# Fitting a nanobody to ribosomal protein uL23

How does a small binder grip a surface where oily side chains lie among charged ones? Covering the oily groups can pay, but stripping water from a charge is costly unless a new partner takes its place. Our target is bacterial uL23, a protein of the large ribosomal subunit, and our binder is a 113-residue nanobody.

Target sequence: MKNPRDIIKWPLVTEKSYSLAGENKYTFAVDPAANKIEIKKAVEELFKVKVLKINTINVKGKPVRVRNIPGHKSDRKKAIVTLKEGDKIEIFS

Starting nanobody: QVQLQESGGGLVQPGGSLRLSCAASGTITDKSALGWYRQAPGKERELVASIFIGDMRRYAESVEGRFTISRDNVKNTLYLQMNSLKPEDTAMYYCRDERRGSWGQGTQVTVSS

Here is the predicted structure of the unmutated complex.
Amino acid sequence: MKNPRDIIKWPLVTEKSYSLAGENKYTFAVDPAANKIEIKKAVEELFKVKVLKINTINVKGKPVRVRNIPGHKSDRKKAIVTLKEGDKIEIFS
Amino acid sequence: QVQLQESGGGLVQPGGSLRLSCAASGTITDKSALGWYRQAPGKERELVASIFIGDMRRYAESVEGRFTISRDNVKNTLYLQMNSLKPEDTAMYYCRDERRGSWGQGTQVTVSS
Repeated sequence: MKNPRDIIKWPLVTEKSYSLAGENKYTFAVDPAANKIEIKKAVEELFKVKVLKINTINVKGKPVRVRNIPGHKSDRKKAIVTLKEGDKIEIFS
Repeated sequence: QVQLQESGGGLVQPGGSLRLSCAASGTITDKSALGWYRQAPGKERELVASIFIGDMRRYAESVEGRFTISRDNVKNTLYLQMNSLKPEDTAMYYCRDERRGSWGQGTQVTVSS
């Protein structure tokens, strides 16, 4: 099993991801090769929480960067993680 | 109010190193989301590195492996260690409180051959 830190890369800190935290849903950038089972285990291990549901979204390489980048960025994967009621991850404190 | 003040910029040769500091007036904890951004003349401000809860870190591809973001919660200070500097790293560097959107005043980094 991969190191959980290699699977869960960083949290998204956008207005949408902040709003979802009010619904006990947390969005992370994750290893594109990771599956839902690996993501669930990684989140539960890293944050000591129970994950009820994981939705993944494949994101094509795109310009956060801009018009002058010579190549395309690699594809990315997001995971929206729904936690058991009562569990929280304090990403925005 | 959280106030941010950068320091540690300067002139350095290619291949050199600098460490930027960002002093915060408020408390920094291991849950604080903080970042370093940079802006070169005529360009848009771009993300360099961010640090989040659980020491999750994000780096721009152009600096990954060369730059390291860290924080010292005792000193209320965010750091950016910059190694193997290139002329393309020349920019004004800003720290940011990612939660509140607050910015520091900036510190100039110039990498000149």

Every structure and outcome here is computed, and none has been checked at the bench. Residues are numbered sequentially along each chain, not by an antibody scheme. Mutations are always in the binder, whose recognition loops are CDR1, CDR2 and CDR3. Each variant is compared with the parent sequence, meaning the best design so far. The starting nanobody has no reliably modelled position on the target.

## 1. I53L/M56F/R58K

These mutations reshape Ile53, make Met56 aromatic and trade Arg58 for another cation, all in CDR2. None of the old residues has a known contact. What is the verdict?

Prediction: Detrimental. The variant also lacks a dependable pose, so no contact explains the decline. We keep the starting sequence.

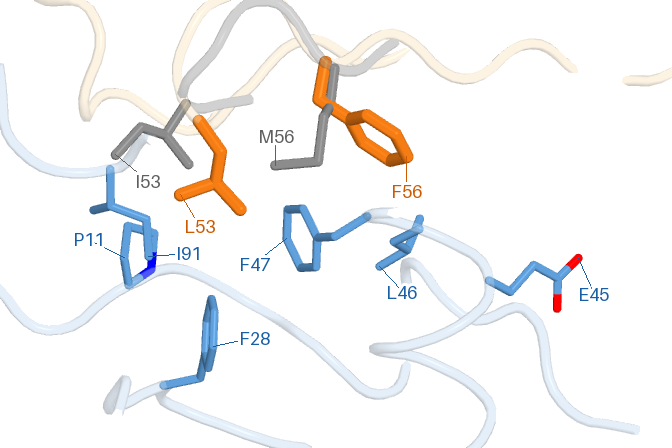
M56F and I53L overlaid near target Pro11, Phe28 and Phe47, with old side chains gray, new ones orange and target residues blue. These views use one predicted model apiece and draw its polar contacts as dashes; the text goes by what most predictions agree on, which may be fewer bonds.

## 2. S32T/R58K/E98Y

Ser32 in CDR1 gains a methyl group, Arg58 becomes lysine, and Glu98 in CDR3 turns aromatic. Their partners are unknown. Is this a stronger binder, a weaker binder or no change?

Prediction: Weaker binder. Its placement remains uncertain, and the cause cannot be traced to any one mutation.

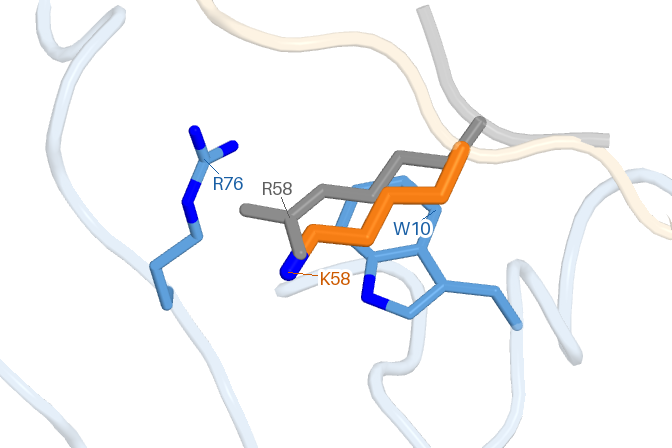
R58K with target Trp10 and Arg76.

## 3. K31Y/G54K/R99K

Each loop receives a mutation, at Lys31, Gly54 and Arg99, again with no established contacts. Is the set harmful or helpful to the complex?

Prediction: Harmful. No trustworthy interface emerges to tell us why, and the parent sequence stands.

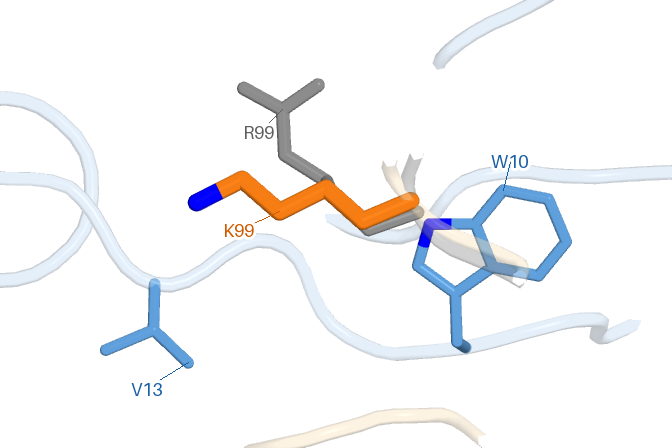
R99K overlaid near target Trp10 and Val13.

## 4. G54A

Gly54 in CDR2 has no side chain and no assigned partner. Alanine adds one methyl group. Does binding go up, down or stay flat?

Prediction: Up. A credible pose appears, with Ala54 resting against target Phe47 and hydrogen bonding through its backbone to target Arg5. The methyl probably adds hydrophobic contact while limiting the flexibility that glycine allows. G54A is carried forward.

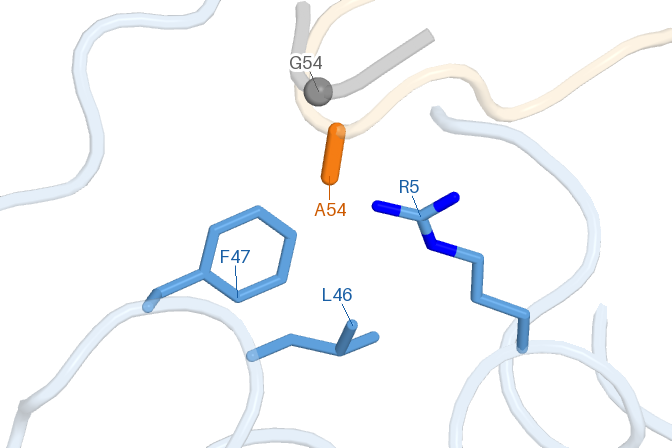
G54A with target Arg5, Leu46 and Phe47.

## 5. M56L

Met56 in CDR2 now lies against target Lys9, Trp10, Pro11, Phe28 and Phe47. Leucine is also hydrophobic, but shorter and branched. Should you prioritize it when choosing binders to make?

Prediction: Yes; binding is expected to rise. Leu56 keeps Lys9, Trp10 and Pro11, adds target Ile8 and gives up both phenylalanines. Its shape may suit this stretch of the target, with less flexibility to lose on binding. M56L joins the parent sequence.

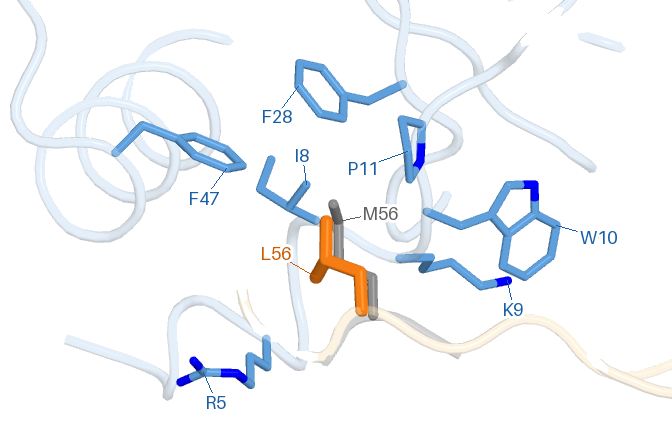
M56L with target Ile8, Lys9, Trp10, Pro11, Phe28 and Phe47.

## 6. F52Y/L56N/R99T

In CDR2, Phe52 covers target Trp10, Pro11 and Val13, while Leu56 meets Ile8 through Pro11. Arg99 in CDR3 leans on target Phe92. The variant adds a hydroxyl to the first and puts small polar residues in place of the others. What is the verdict?

Prediction: Strongly detrimental. The model can no longer place the binder with confidence. Polar groups may be poorly tolerated at these largely hydrophobic contacts, though the three effects cannot be separated.

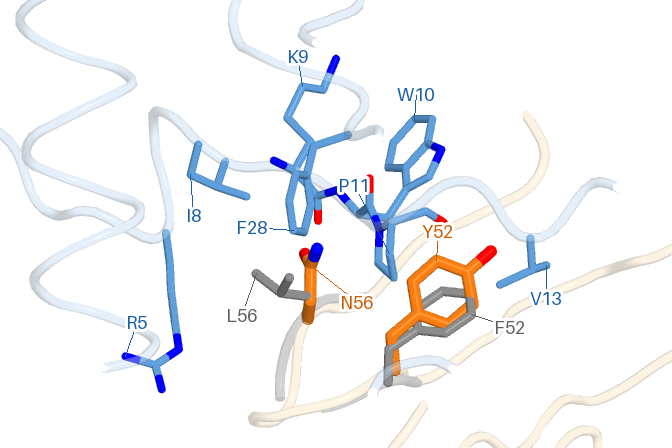
L56N and F52Y, superposed on the parent's pose, near target Lys9, Trp10, Pro11 and Val13.

## 7. I53L/R57I/R58M

Ile53 contacts target Phe47, Ile89 and Glu90. Arg57 only grazes target Lys9 and Trp10, while Arg58 lies against Trp10. These mutations shift a branch point and remove two charges from CDR2. Stronger binder, weaker binder or no change?

Prediction: A much weaker binder, with no settled pose. Arginine can stack its charged group on an aromatic ring, and losing that at Trp10 is one possible cause. The other two mutations could matter as much.

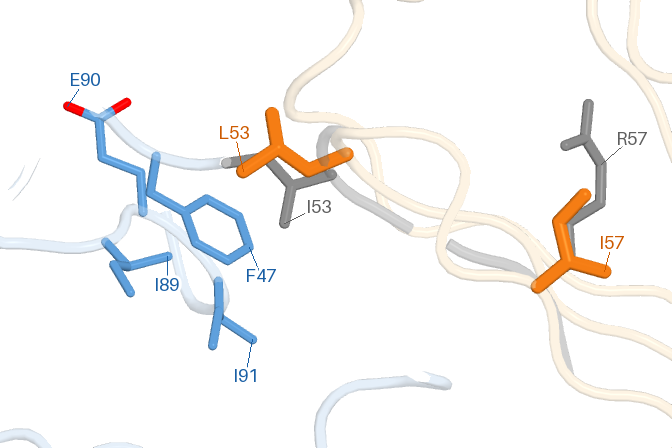
I53L and R57I, superposed on the parent's pose, near target Phe47, Ile89 and Glu90.

## 8. R99V

Arg99 reaches from CDR3 to Phe92, near the target's C-terminus. Valine offers a short, purely hydrophobic side chain. Is that harmful or helpful?

Prediction: Very harmful. The pose becomes unreliable, and this time a single mutation is responsible. Arginine's reach and its charged, hydrogen-bonding tip probably provide something valine cannot.

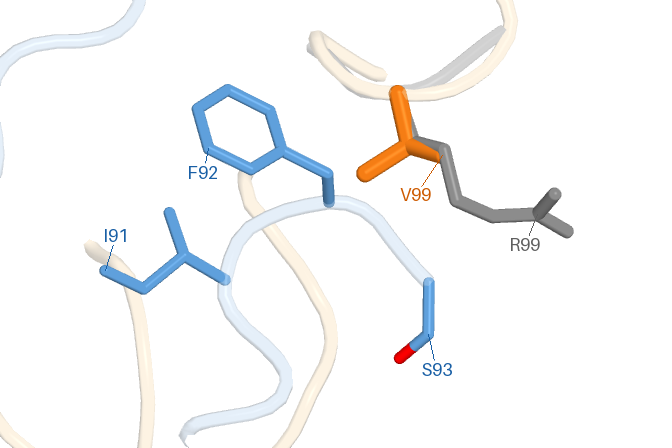
R99V, superposed on the parent's pose, near target Ile91, Phe92 and Ser93.

## 9. F52L

Phe52 spans target Trp10, Pro11 and Val13. Leucine keeps the hydrophobic character without the ring. Up, down or flat?

Prediction: Sharply down, with no convincing pose left. A broad aromatic face suits tryptophan and proline rings, and leucine probably covers them less well.

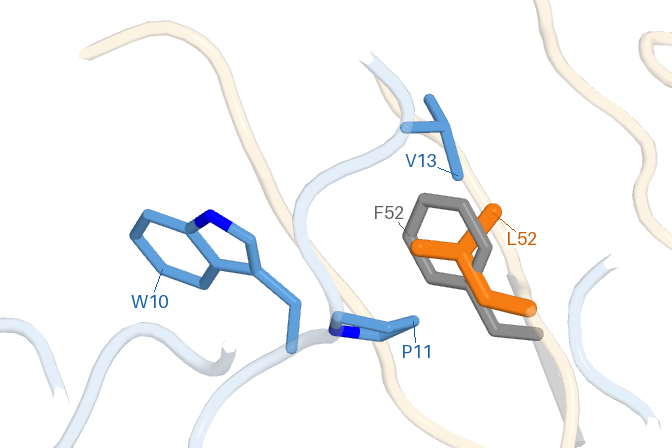
F52L, superposed on the parent's pose, near target Trp10, Pro11 and Val13.

## 10. R58Y

Arg58 rests on target Trp10. Tyrosine would offer that ring an aromatic neighbour in place of a cation. Should this variant be a priority?

Prediction: No; modelled binding falls steeply, and the binder's placement is in doubt. The contact may depend on arginine's flexible chain and flat, charged end.

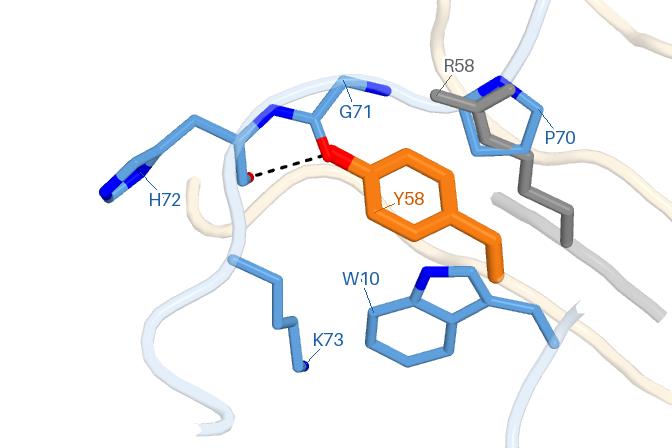
R58Y with target Trp10, Pro70, His72 and Lys73.

## 11. K31D/I53R/R58A

Lys31 in CDR1 forms a salt bridge with target Glu90. Ile53 touches target Phe47, Ile89 and Glu90, and Arg58 touches Trp10. The mutations reverse one charge, introduce another and trim away a third. What is the verdict?

Prediction: Strongly detrimental. No dependable pose survives. Aspartate could repel Glu90, arginine could disturb the packing at Phe47, and alanine may fall short of Trp10, but this variant isolates none of these.

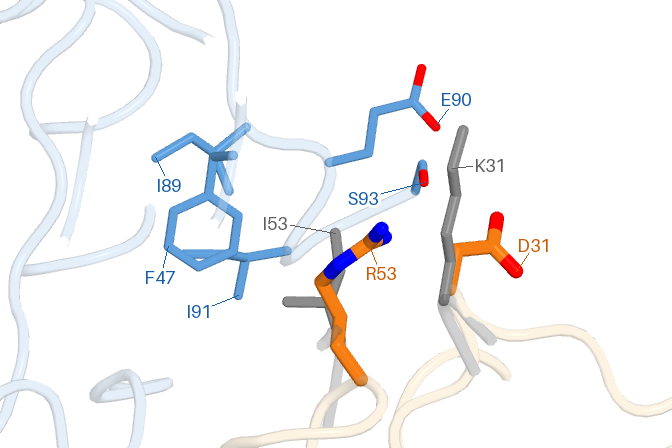
I53R and K31D, superposed on the parent's pose, near target Phe47, Ile89 and Glu90.

## 12. A54P

Ala54 touches target Phe47 and makes a backbone hydrogen bond to target Arg5. Proline is nonpolar too, and more rigid. Which bin does it belong in: stronger, weaker or unchanged?

Prediction: Far weaker, and the model loses confidence in the pose. Proline restricts backbone angles and has no amide hydrogen, so it may distort the part of the loop that meets Arg5.

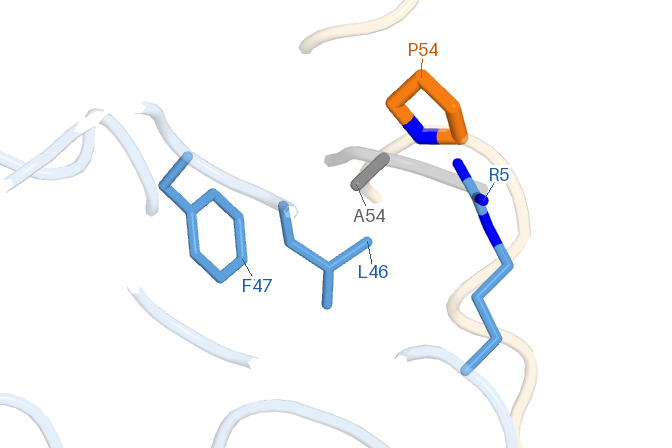
A54P, superposed on the parent's pose, near target Arg5, Leu46 and Phe47.

## 13. R57T

Arg57 in CDR2 makes only glancing contact with target Lys9 and Trp10. Threonine is smaller and uncharged. Does it harm or help the complex?

Prediction: It harms it greatly, leaving no reliable pose. Such light contacts do not explain the loss. Arg57 might support the loop's shape or charge balance.

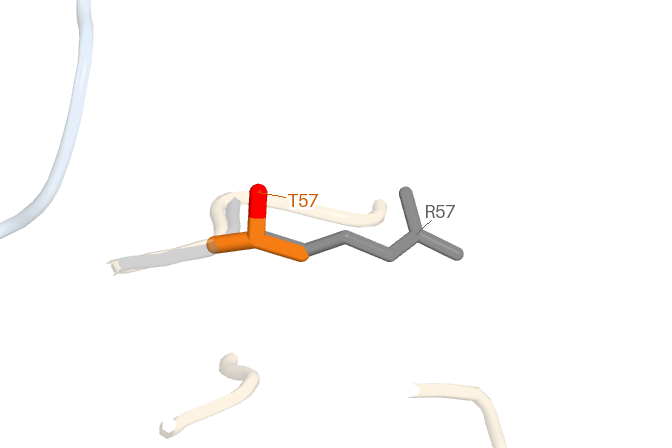
R57T superposed on the parent's pose, with no target residue close enough to draw.

## 14. S32T/A54L/D55N

Ser32 in CDR1 and Asp55 in CDR2 have no lasting target contacts, while Ala54 engages target Arg5 and Phe47. The variant enlarges residues 32 and 54 and neutralizes residue 55. Is binding up, down or flat?

Prediction: Up, by a wide margin. Leu54 keeps the backbone hydrogen bond to Arg5 and now meets both Leu46 and Phe47 on a target helix. Asn55 brushes Arg5, and Thr32 still has no steady partner. Fuller hydrophobic packing by leucine is a plausible reason, but the gain belongs to the three mutations together. All three enter the parent sequence.

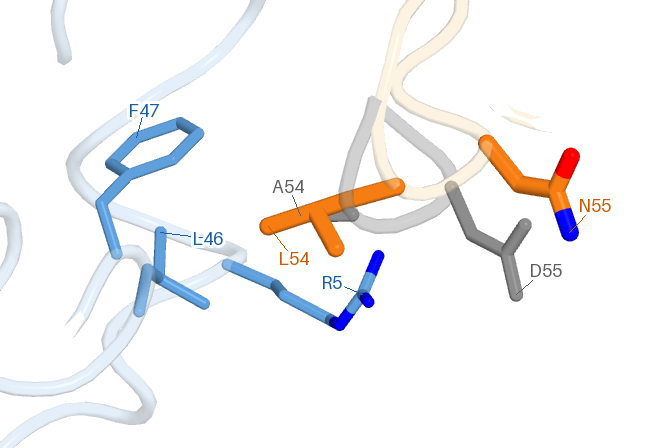
A54L and D55N with target Arg5, Leu46 and Phe47.

## 15. L56D

In the new parent sequence, Leu56 lies along target Lys9, Trp10 and Pro11. Aspartate would put a negative charge near that lysine. Should you prioritize it?

Prediction: No; binding is expected to drop heavily, and the pose is no longer credible. Any attraction to Lys9 is probably outweighed by lost hydrophobic contact and the cost of burying a carboxylate.

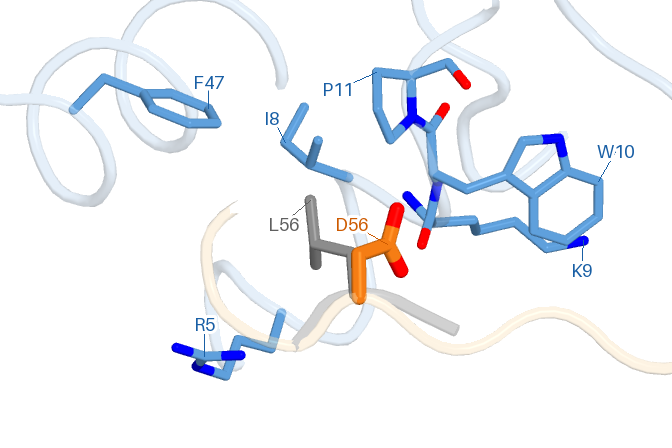
L56D, superposed on the parent's pose, near target Lys9, Trp10 and Pro11.

## 16. F52L/L56I/R99Y

Phe52 and Leu56 share target Trp10 and Pro11, also reaching Val13 and Lys9 respectively. Arg99 now lies against target Tyr18 and Phe92, hydrogen bonding to Tyr18 and to the Phe92 backbone. The variant removes one ring, moves a branch and adds a ring elsewhere. What is the verdict?

Prediction: Strongly detrimental, with no secure placement. F52L was damaging alone in an earlier parent and may be enough here. Tyrosine is also unlikely to reproduce arginine's hydrogen bonds, while L56I cannot be judged separately.

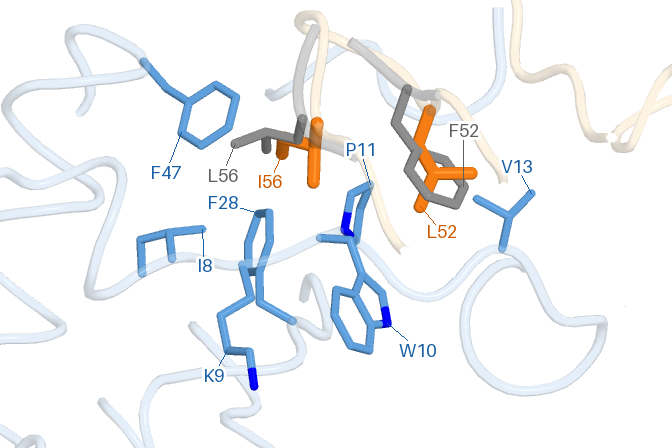
L56I and F52L, superposed on the parent's pose, near target Lys9, Trp10, Pro11 and Val13.

## 17. E98K

Glu98 in CDR3 just skims target Val13. Lysine reverses its charge. Stronger binder, weaker binder or no change?

Prediction: A much weaker binder whose pose is uncertain. The faint contact offers no explanation, though a lysine beside the binder's Arg99 and Arg100 might unsettle the loop.

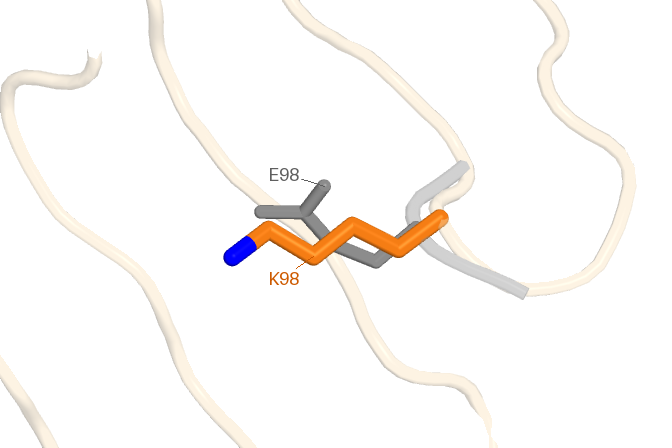
E98K superposed on the parent's pose, with no target residue near enough to show.

## What this target wants

The best design is variant 14, which differs from the start by S32T/G54L/D55N/M56L. It has a confidently modelled interface and is predicted to bind far better than the starting nanobody.

Final sequence: QVQLQESGGGLVQPGGSLRLSCAASGTITDKTALGWYRQAPGKERELVASIFILNLRRYAESVEGRFTISRDNVKNTLYLQMNSLKPEDTAMYYCRDERRGSWGQGTQVTVSS

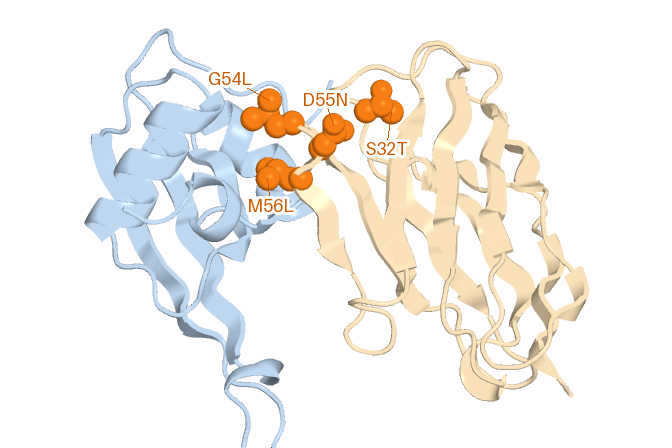
The whole final complex, with the target pale blue, the binder pale orange and side chains that differ from the start as orange spheres.

The predictions favor an interface carried mainly by CDR2. Binder position 52 calls for an aromatic ring over target Trp10, Pro11 and Val13, and position 56 for leucine along Lys9 through Pro11. Position 54 suits a nonpolar side chain against target Leu46 and Phe47, with a backbone able to hydrogen bond to Arg5. Ile53 adds contact with target Phe47 and Glu90, although it was never changed alone.

Long, positively charged binder residues complete the modelled grip: Arg58 on target Trp10, Arg99 at Tyr18 and Phe92, and Lys31 paired with Glu90, the last also untested by itself.

The predictions argue against losing the ring at 52, placing proline at 54 or an acid at 56, and replacing either of those arginines. They also favor keeping the binder's Arg57 and Glu98, which make little contact with the target yet prove costly to mutate.